Client: Which surface of this uridine phosphorylase does my minibinder cover?

Target: MYTGTYKGKQVSVGASGMGCPSIGIYSFELFTEYEADCIIRIGTCGAYTSKLKLFDLINAEYACSESTYAECAFGWKKKDRYKYQGPAFDIINATAKELNQPLIEAPIHSSDVFYRQGKGKPEIVKKHKAVAVEMESFALFSNARFLKKTAACLLTVSDIIATHEKISADEREKALAPMMKLALESVLKM

Starting binder: MSLKIVILLEVEGELEAEIEDDYIEVYVRDEDDGEWRLRLEARPNEDGNIITVRYYSRRRRRR

Computed backbone of the complex, before any changes:
């Protein structure tokens, strides 16, 4: 993790790794040992709905998951979704508006399984009408809720599950820049 | 006291970053050859009035 000053505002940058176990460790240590007030995850996702296109940006309203992470970590009752925590979600929405950056507020799915072998949408996706899949936010939101900290997740649609359409390697350089700009400009308002 | 705000990037492996007043550069160590490669940069344009952001895909080293 590296810390500096961006336009007069202190900000840190770090790696999450992949999956709820990885971000669960890193975010818990950042919140408790580093004493971070806010964590903004940025990453990519696969779209479940034809209403999403490649390069669309999503601000995650909540993450639903089959994961036992929160039950096991915190001894909580079984619960299959957790929302963003604190004011960052609203600040990101307001910042996107100021930048004229289209931003979709929607539920997402945090999957423990990358190579899913079934056909059709998972039942949890149907239940919660999740629009896209990634692998981390359920643990991040759970940790932030337990620790009474702020967490948000921004995602760029990098592939469409039904059609197998995906962003090429060359397209990634241009595709992910709006997300990072939105994250950085949002930090300035926190 | 300032809030401590962390941006977590979706990357694996070793990460180094330079965070200056008006730019950020993020390097990731390529596991294949141990070389540090620029993954992300945010910096002002030539006029200093627009922040441009570039995100670099992983590249293989030519042999």
């Amino acid at each position: 993790m590296y810390t500096g000053t961006y336009k007069g505002k202190q900000v840190s940058v770090g790696a999450s790794g992949m999956g709820c176990p990885s971000i669960g460790i890193y975010s818990f240590e950042l919140f408790t040992e580093y004493e971070a007030d806010c964590i903004i995850r940025i990453g990519t996702c696969g779209a479940y709905t034809s209403k999403l296109k490649l390069f669309d940006l999503i601000n995650a309203e909540y993450a639903c998951s089959e994961s036992t992470y929160a039950e096991c970590a915190f001894g909580w009752k079984k619960k299959d979704r957790y929302k963003y925590q604190g004011p960052a979600f609203d600040i990101i929405n307001a910042t996107a508006k100021e930048l004229n950056q289209p931003l979709i507020e929607a539920p997402i799915h945090s999957s423990d399984v990358f190579y899913r072998q079934g056909k059709g949408k998972p039942e949890i996706v149907k239940k919660h009408k999740a629009v896209a899949v990634e692998m981390e936010s359920f643990a991040l939101f759970s940790n932030a809720r337990f620790l009474k900290k702020t967490a948000a997740c921004l995602l760029t649609v990098s592939d469409i599950i039904a059609t197998h359409e995906k962003i090429s390697a060359d397209e990634r350089e241009k595709a992910l820049a709006p997300m990072m700009k939105l994250a950085l400009e949002s930090v300035l308002k926190m | 006291m300032s809030l401590k705000i962390v941006i977590l990037l979706e990357v694996e492996g070793e990460l180094e970053a330079e965070i200056e007043d008006d730019y950020i550069e993020v390097y990731v160590r390529d596991e294949d050859d141990g070389e540090w490669r620029l993954r992300l940069e945010a910096r002002p344009n030539e006029d200093g009035n627009i922040i441009t952001v570039r995100y670099y895909s992983r590249r293989r080293r030519r042999r």

Consultant: It covers two target strands and the neighboring helices. The binder's first strand runs between those strands, making backbone hydrogen bonds along target Ser12 to Ser16 and Cys38 to Ile42. All structures and outcomes here come from computation, not experiment.

Client: What does tyrosine in place of Leu9 do to the binder?

Consultant: It is expected to leave affinity about unchanged, so leucine stays. This first-strand position keeps its backbone pairing and its contact with target Ile42, while trading target Val13 for Leu176. The larger side chain appears to fit without a net benefit.

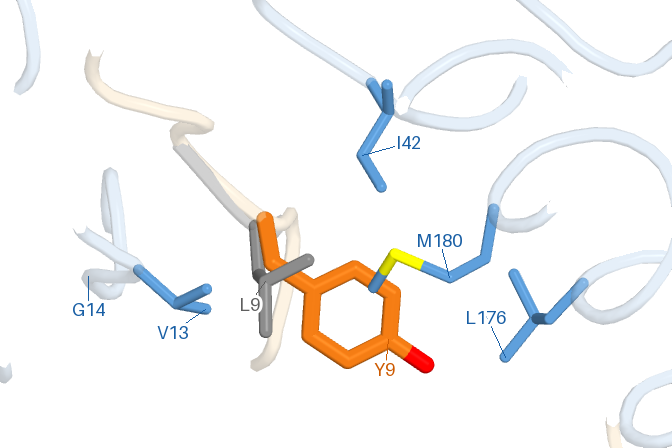
Tyrosine (orange) in place of binder Leu9 (gray), with target residues including Val13, Ile42 and Leu176 in blue. Only one of the repeated predictions is pictured each time, with dashes for its possible hydrogen bonds; the text goes by what most predictions agree on, which may be fewer bonds.

Client: And valine in place of Ile7?

Consultant: This variant is expected to be a stronger binder and becomes the current lead. Valine keeps the strand pairing and touches target Ile42, but gives up target Val11 and Ala183. Elsewhere, binder Leu3 and Ile51 gain contacts, so the smaller residue may let the binder settle differently.

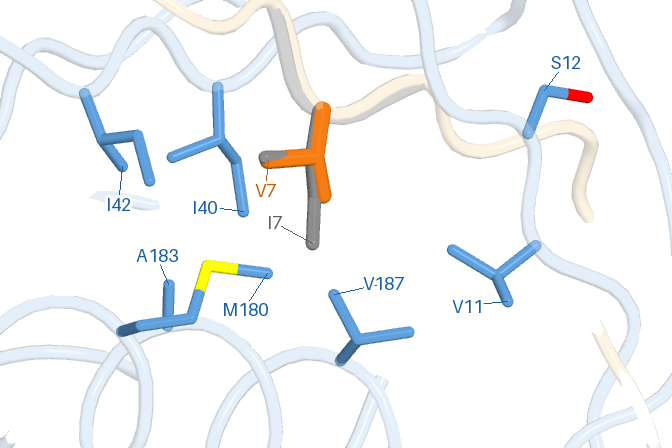
Valine in place of binder Ile7, with target Val11, Ile42 and Ala183.

Client: What about valine in place of Glu16, with tyrosine in place of Ala17?

Consultant: Together they are expected to reduce affinity sharply. Both original second-strand residues rest against target Tyr2, whereas the variant has no reliable modelled position. Crowding by the new ring is plausible, but either mutation could be responsible.

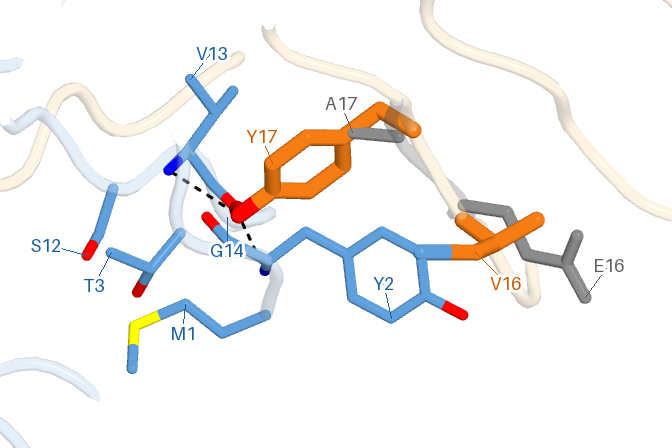
Valine and tyrosine in place of binder Glu16 and Ala17, with target Tyr2 and Val13.

Client: Valine in place of Ile24, plus glutamate in place of Leu40?

Consultant: A much weaker binder is expected, and its placement is uncertain. In the current lead, third-strand Ile24 meets target Tyr6 and Leu184, and fourth-strand Leu40 meets target Met180. Shrinking one and charging the other probably disrupts this nonpolar packing.

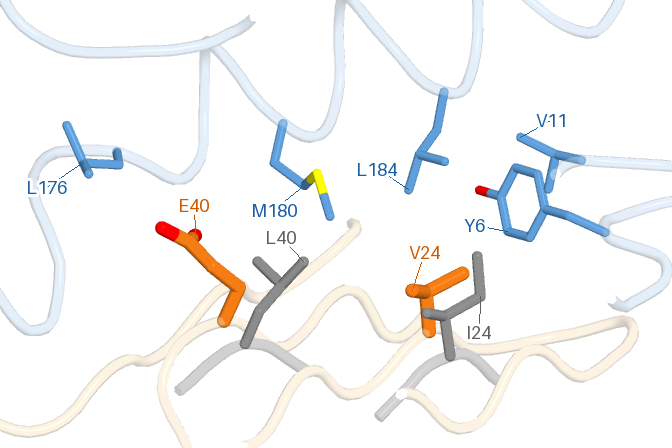
Valine and glutamate in place of binder Ile24 and Leu40, with target Tyr6, Met180 and Leu184.

Client: How does valine in place of Leu9 fare?

Consultant: It is expected to reduce affinity greatly, leaving no dependable picture of the complex. Leucine reaches target Val13 and Ile42. Since tyrosine is tolerated here, valine may be too short or branch too near the backbone.

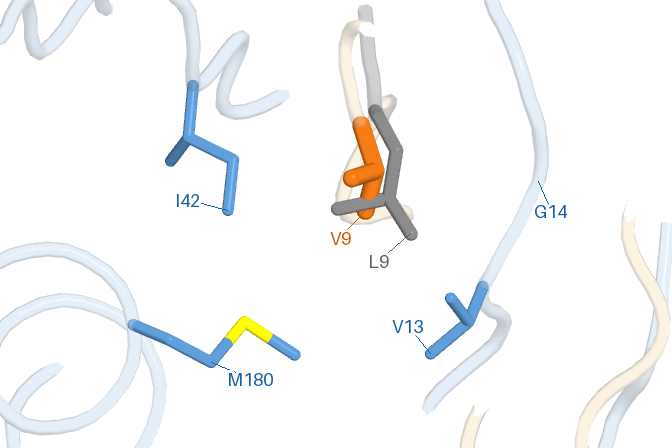
Valine in place of binder Leu9, with target Val13 and Ile42.

Client: And arginine in place of Lys4?

Consultant: Expected affinity is about the same, so lysine stays. At the start of the first strand, both positive residues lie against target Tyr34 and Ala36 and make the same hydrogen bonds.

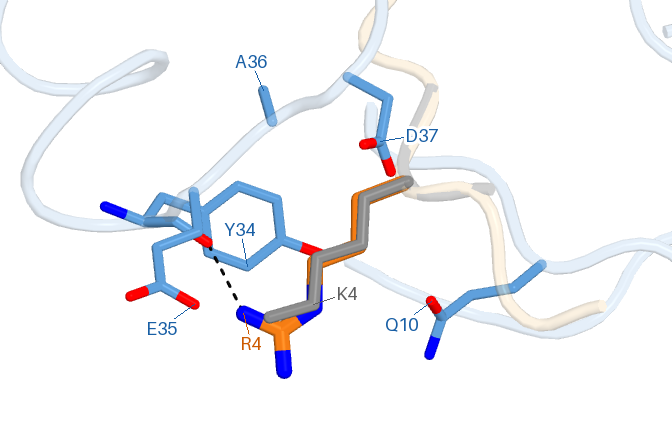
Arginine in place of binder Lys4, with target Tyr34, Ala36 and Asp37.

Client: Histidine in place of Val6, alongside arginine in place of Tyr56?

Consultant: That variant is expected to be a weaker binder. Histidine gains target Val13 and Leu30, but both it and binder Lys4 lose their packing against target Tyr34. Fifth-strand position 56 only grazes target Glu173 either way. A polar ring may suit position 6 poorly, though its effect is not isolated.

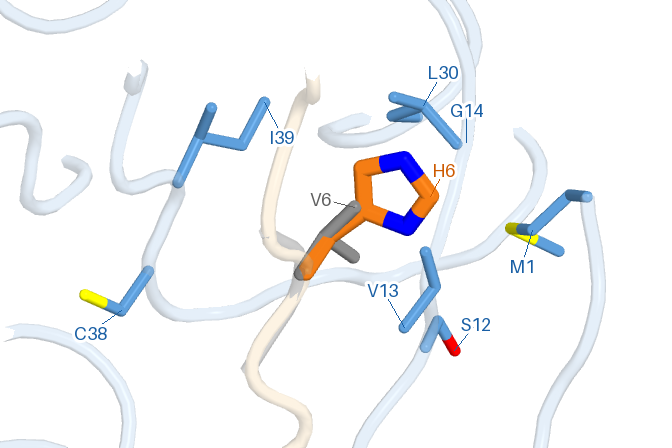
Histidine in place of binder Val6, with target Met1, Val13 and Leu30.

Client: What if arginine in place of Lys4 comes with arginine in place of Glu12?

Consultant: The pair is expected to reduce affinity. Binder Arg4 packs against target Glu35 instead of Tyr34 and Ala36, while loop position 12 still touches target Met18. Because Arg4 alone is neutral, the charge reversal is the likelier cause, alone or in combination.

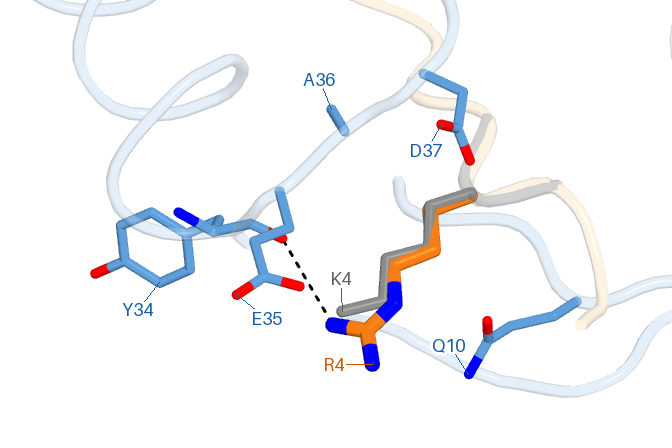
Arginine in place of binder Lys4, with target Tyr34, Glu35 and Ala36.

Client: How about tyrosine in place of Leu40?

Consultant: This mutation is expected to enhance affinity, and it joins Val7 in the current lead. The partner remains target Met180, whose sulfur-containing side chain may favor an aromatic neighbor. Binder Leu15 and Tyr55 also gain contacts, although binder Val11 loses some.

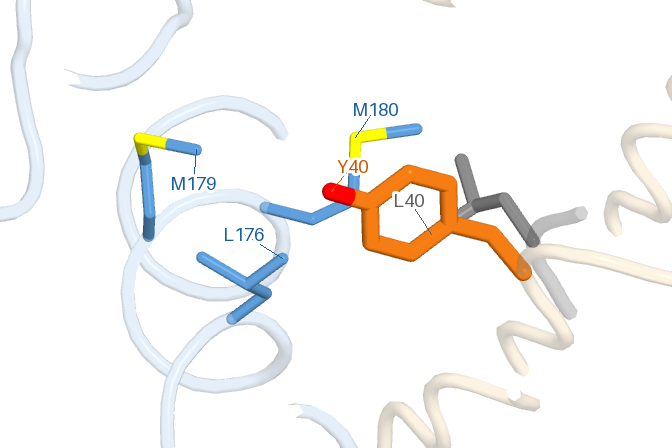
Tyrosine in place of binder Leu40, with target Leu176, Met179 and Met180.

Client: Arginine in place of Glu16, with phenylalanine in place of Ile51?

Consultant: Expected affinity falls steeply. Position 16 still touches target Tyr2. On the fifth strand, phenylalanine keeps target Tyr6 and gains Lys181, but loses the target helix's Leu184, Glu185 and Leu188. Either the ring's shape or the reversed charge could be at fault.

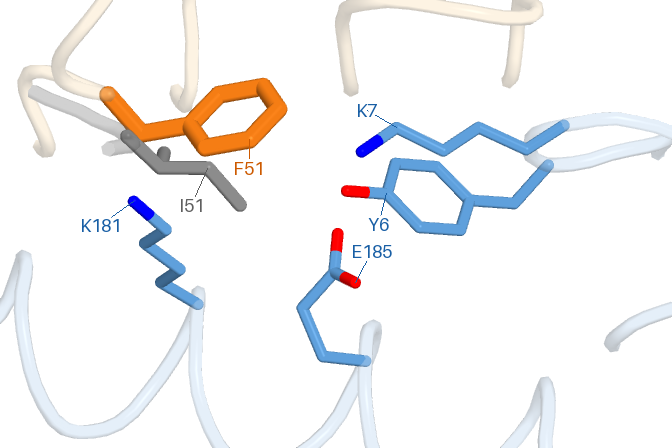
Phenylalanine in place of binder Ile51, with the old binder overlaid on the new pose, beside target Tyr6, Lys181 and Glu185.

Client: And methionine in place of Lys4, with asparagine in place of Glu10?

Consultant: This is expected to be a far weaker binder. At the first strand's end, Glu10 forms a salt bridge with target Arg41 and hydrogen bonds with target Thr44, all lost with the shorter, neutral asparagine. Methionine adds packing but drops the hydrogen bond to target Tyr34's backbone. Those polar losses probably matter, though their shares are unknown.

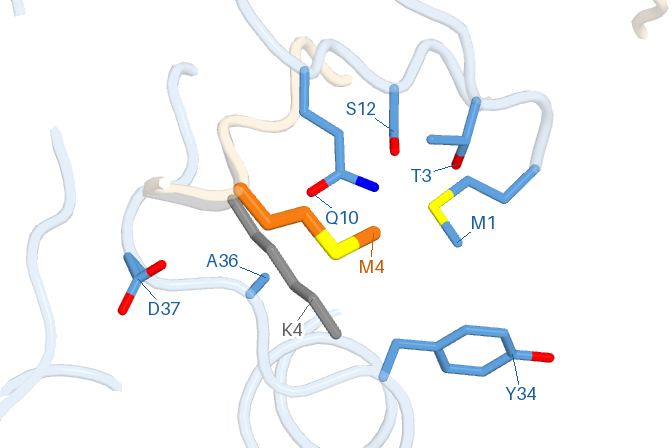
Methionine in place of binder Lys4, with target Met1, Gln10 and Tyr34.

Client: Aspartate in place of Val6, plus tryptophan in place of Ile51?

Consultant: They are expected to reduce affinity severely, and no trustworthy arrangement emerges. Aspartate would put charge where valine meets target Met1 and Tyr34, and tryptophan would add bulk near target Tyr6 and Leu184. Either might spoil the fit.

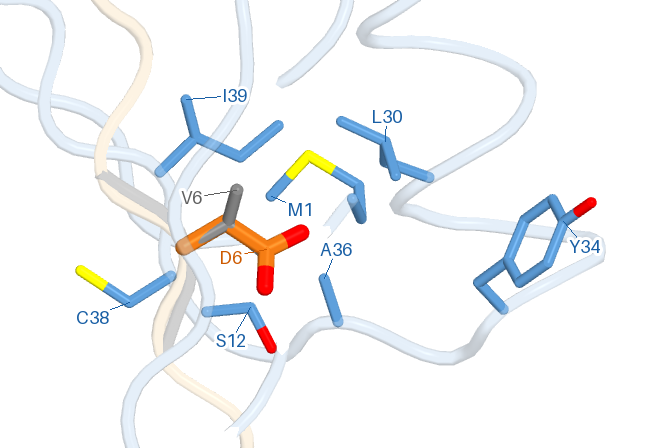
Aspartate in place of binder Val6, with target Met1, Leu30 and Tyr34.

Client: What about serine in place of Ile5 and leucine in place of Ile19?

Consultant: Much weaker binding is expected. Small, polar serine keeps target Val187 but loses target Cys38 and Met190. On the second strand, leucine exchanges target Thr3 and Val13 for Tyr2. Thinner nonpolar packing is a reasonable explanation for the pair.

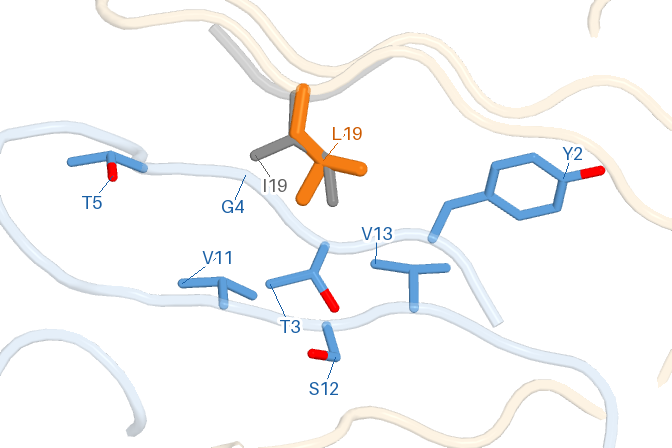
Leucine in place of binder Ile19, with target Tyr2, Val11 and Val13.

Client: Valine in place of Pro44, with serine in place of Ile50?

Consultant: The combination is expected to enhance affinity, and both enter the current lead. Fourth-strand valine keeps target Tyr6 and adds Lys7, while the loop serine lets go of target Leu99. Neighboring binder Ile51 shifts its backbone hydrogen bond from target Glu185 to Lys181. A local rearrangement may help, but neither mutation can be credited alone.

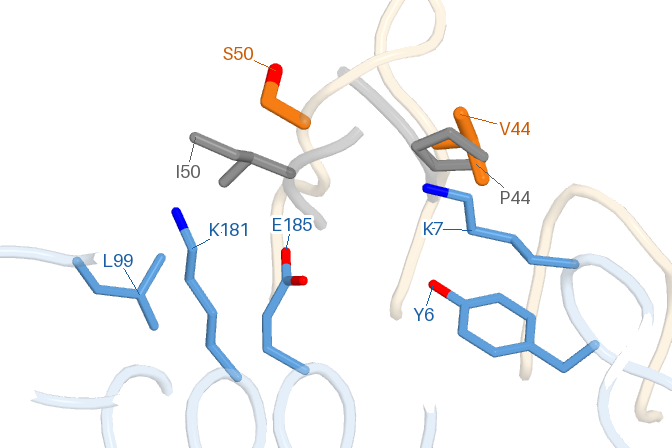
Valine and serine in place of binder Pro44 and Ile50, with target Tyr6, Lys7 and Leu99.

Client: And arginine in place of Glu20, with leucine in place of Tyr40?

Consultant: This variant is expected to bind more weakly. Second-strand position 20 only brushes target Thr5 to Lys7 either way, and position 40 keeps target Met180, so the contacts don't explain it. The result fits the earlier preference for tyrosine, though arginine may contribute.

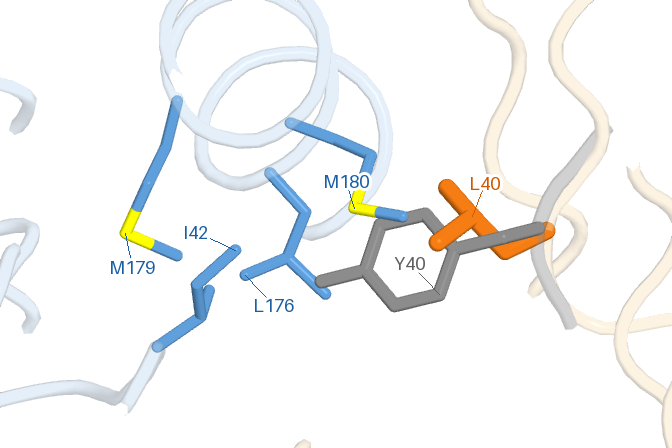
Leucine in place of binder Tyr40, with target Leu176 and Met180.

Client: Which design comes out best overall?

Consultant: The one carrying Val7, Tyr40, Val44 and Ser50, which is expected to be a far stronger binder than the start.

Final binder: MSLKIVVLLEVEGELEAEIEDDYIEVYVRDEDDGEWRLRYEARVNEDGNSITVRYYSRRRRRR

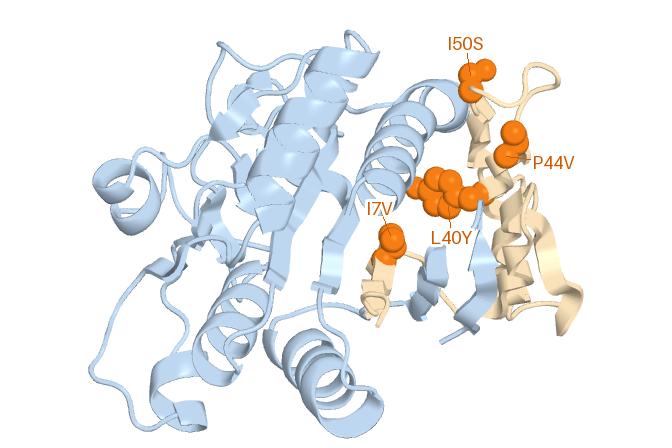
The final complex, with the target pale blue, the binder pale orange and the changed side chains as orange spheres.

Client: So what does this target want from a binder?

Consultant: The predictions favor a first strand paired with the target along both edges, with nonpolar side chains at binder positions 5 to 9. Size preferences are local: valine beats isoleucine at 7, whereas 9 accepts leucine or tyrosine but not valine. Polar contacts flank that stretch, with lysine or arginine at 4 and glutamate at 10 facing target Arg41 and Thr44.

Beyond that strand, they favor tyrosine at 40 against target Met180, and binder Val44 and Ser50 together. The best design also keeps binder Ile19 against the target's strands and Ile51 against its helix. Polar residues at 5 or 6, aromatic bulk at 51, arginine at 12 and loss of binder Glu10 look best avoided, although those cautions all come from paired mutations.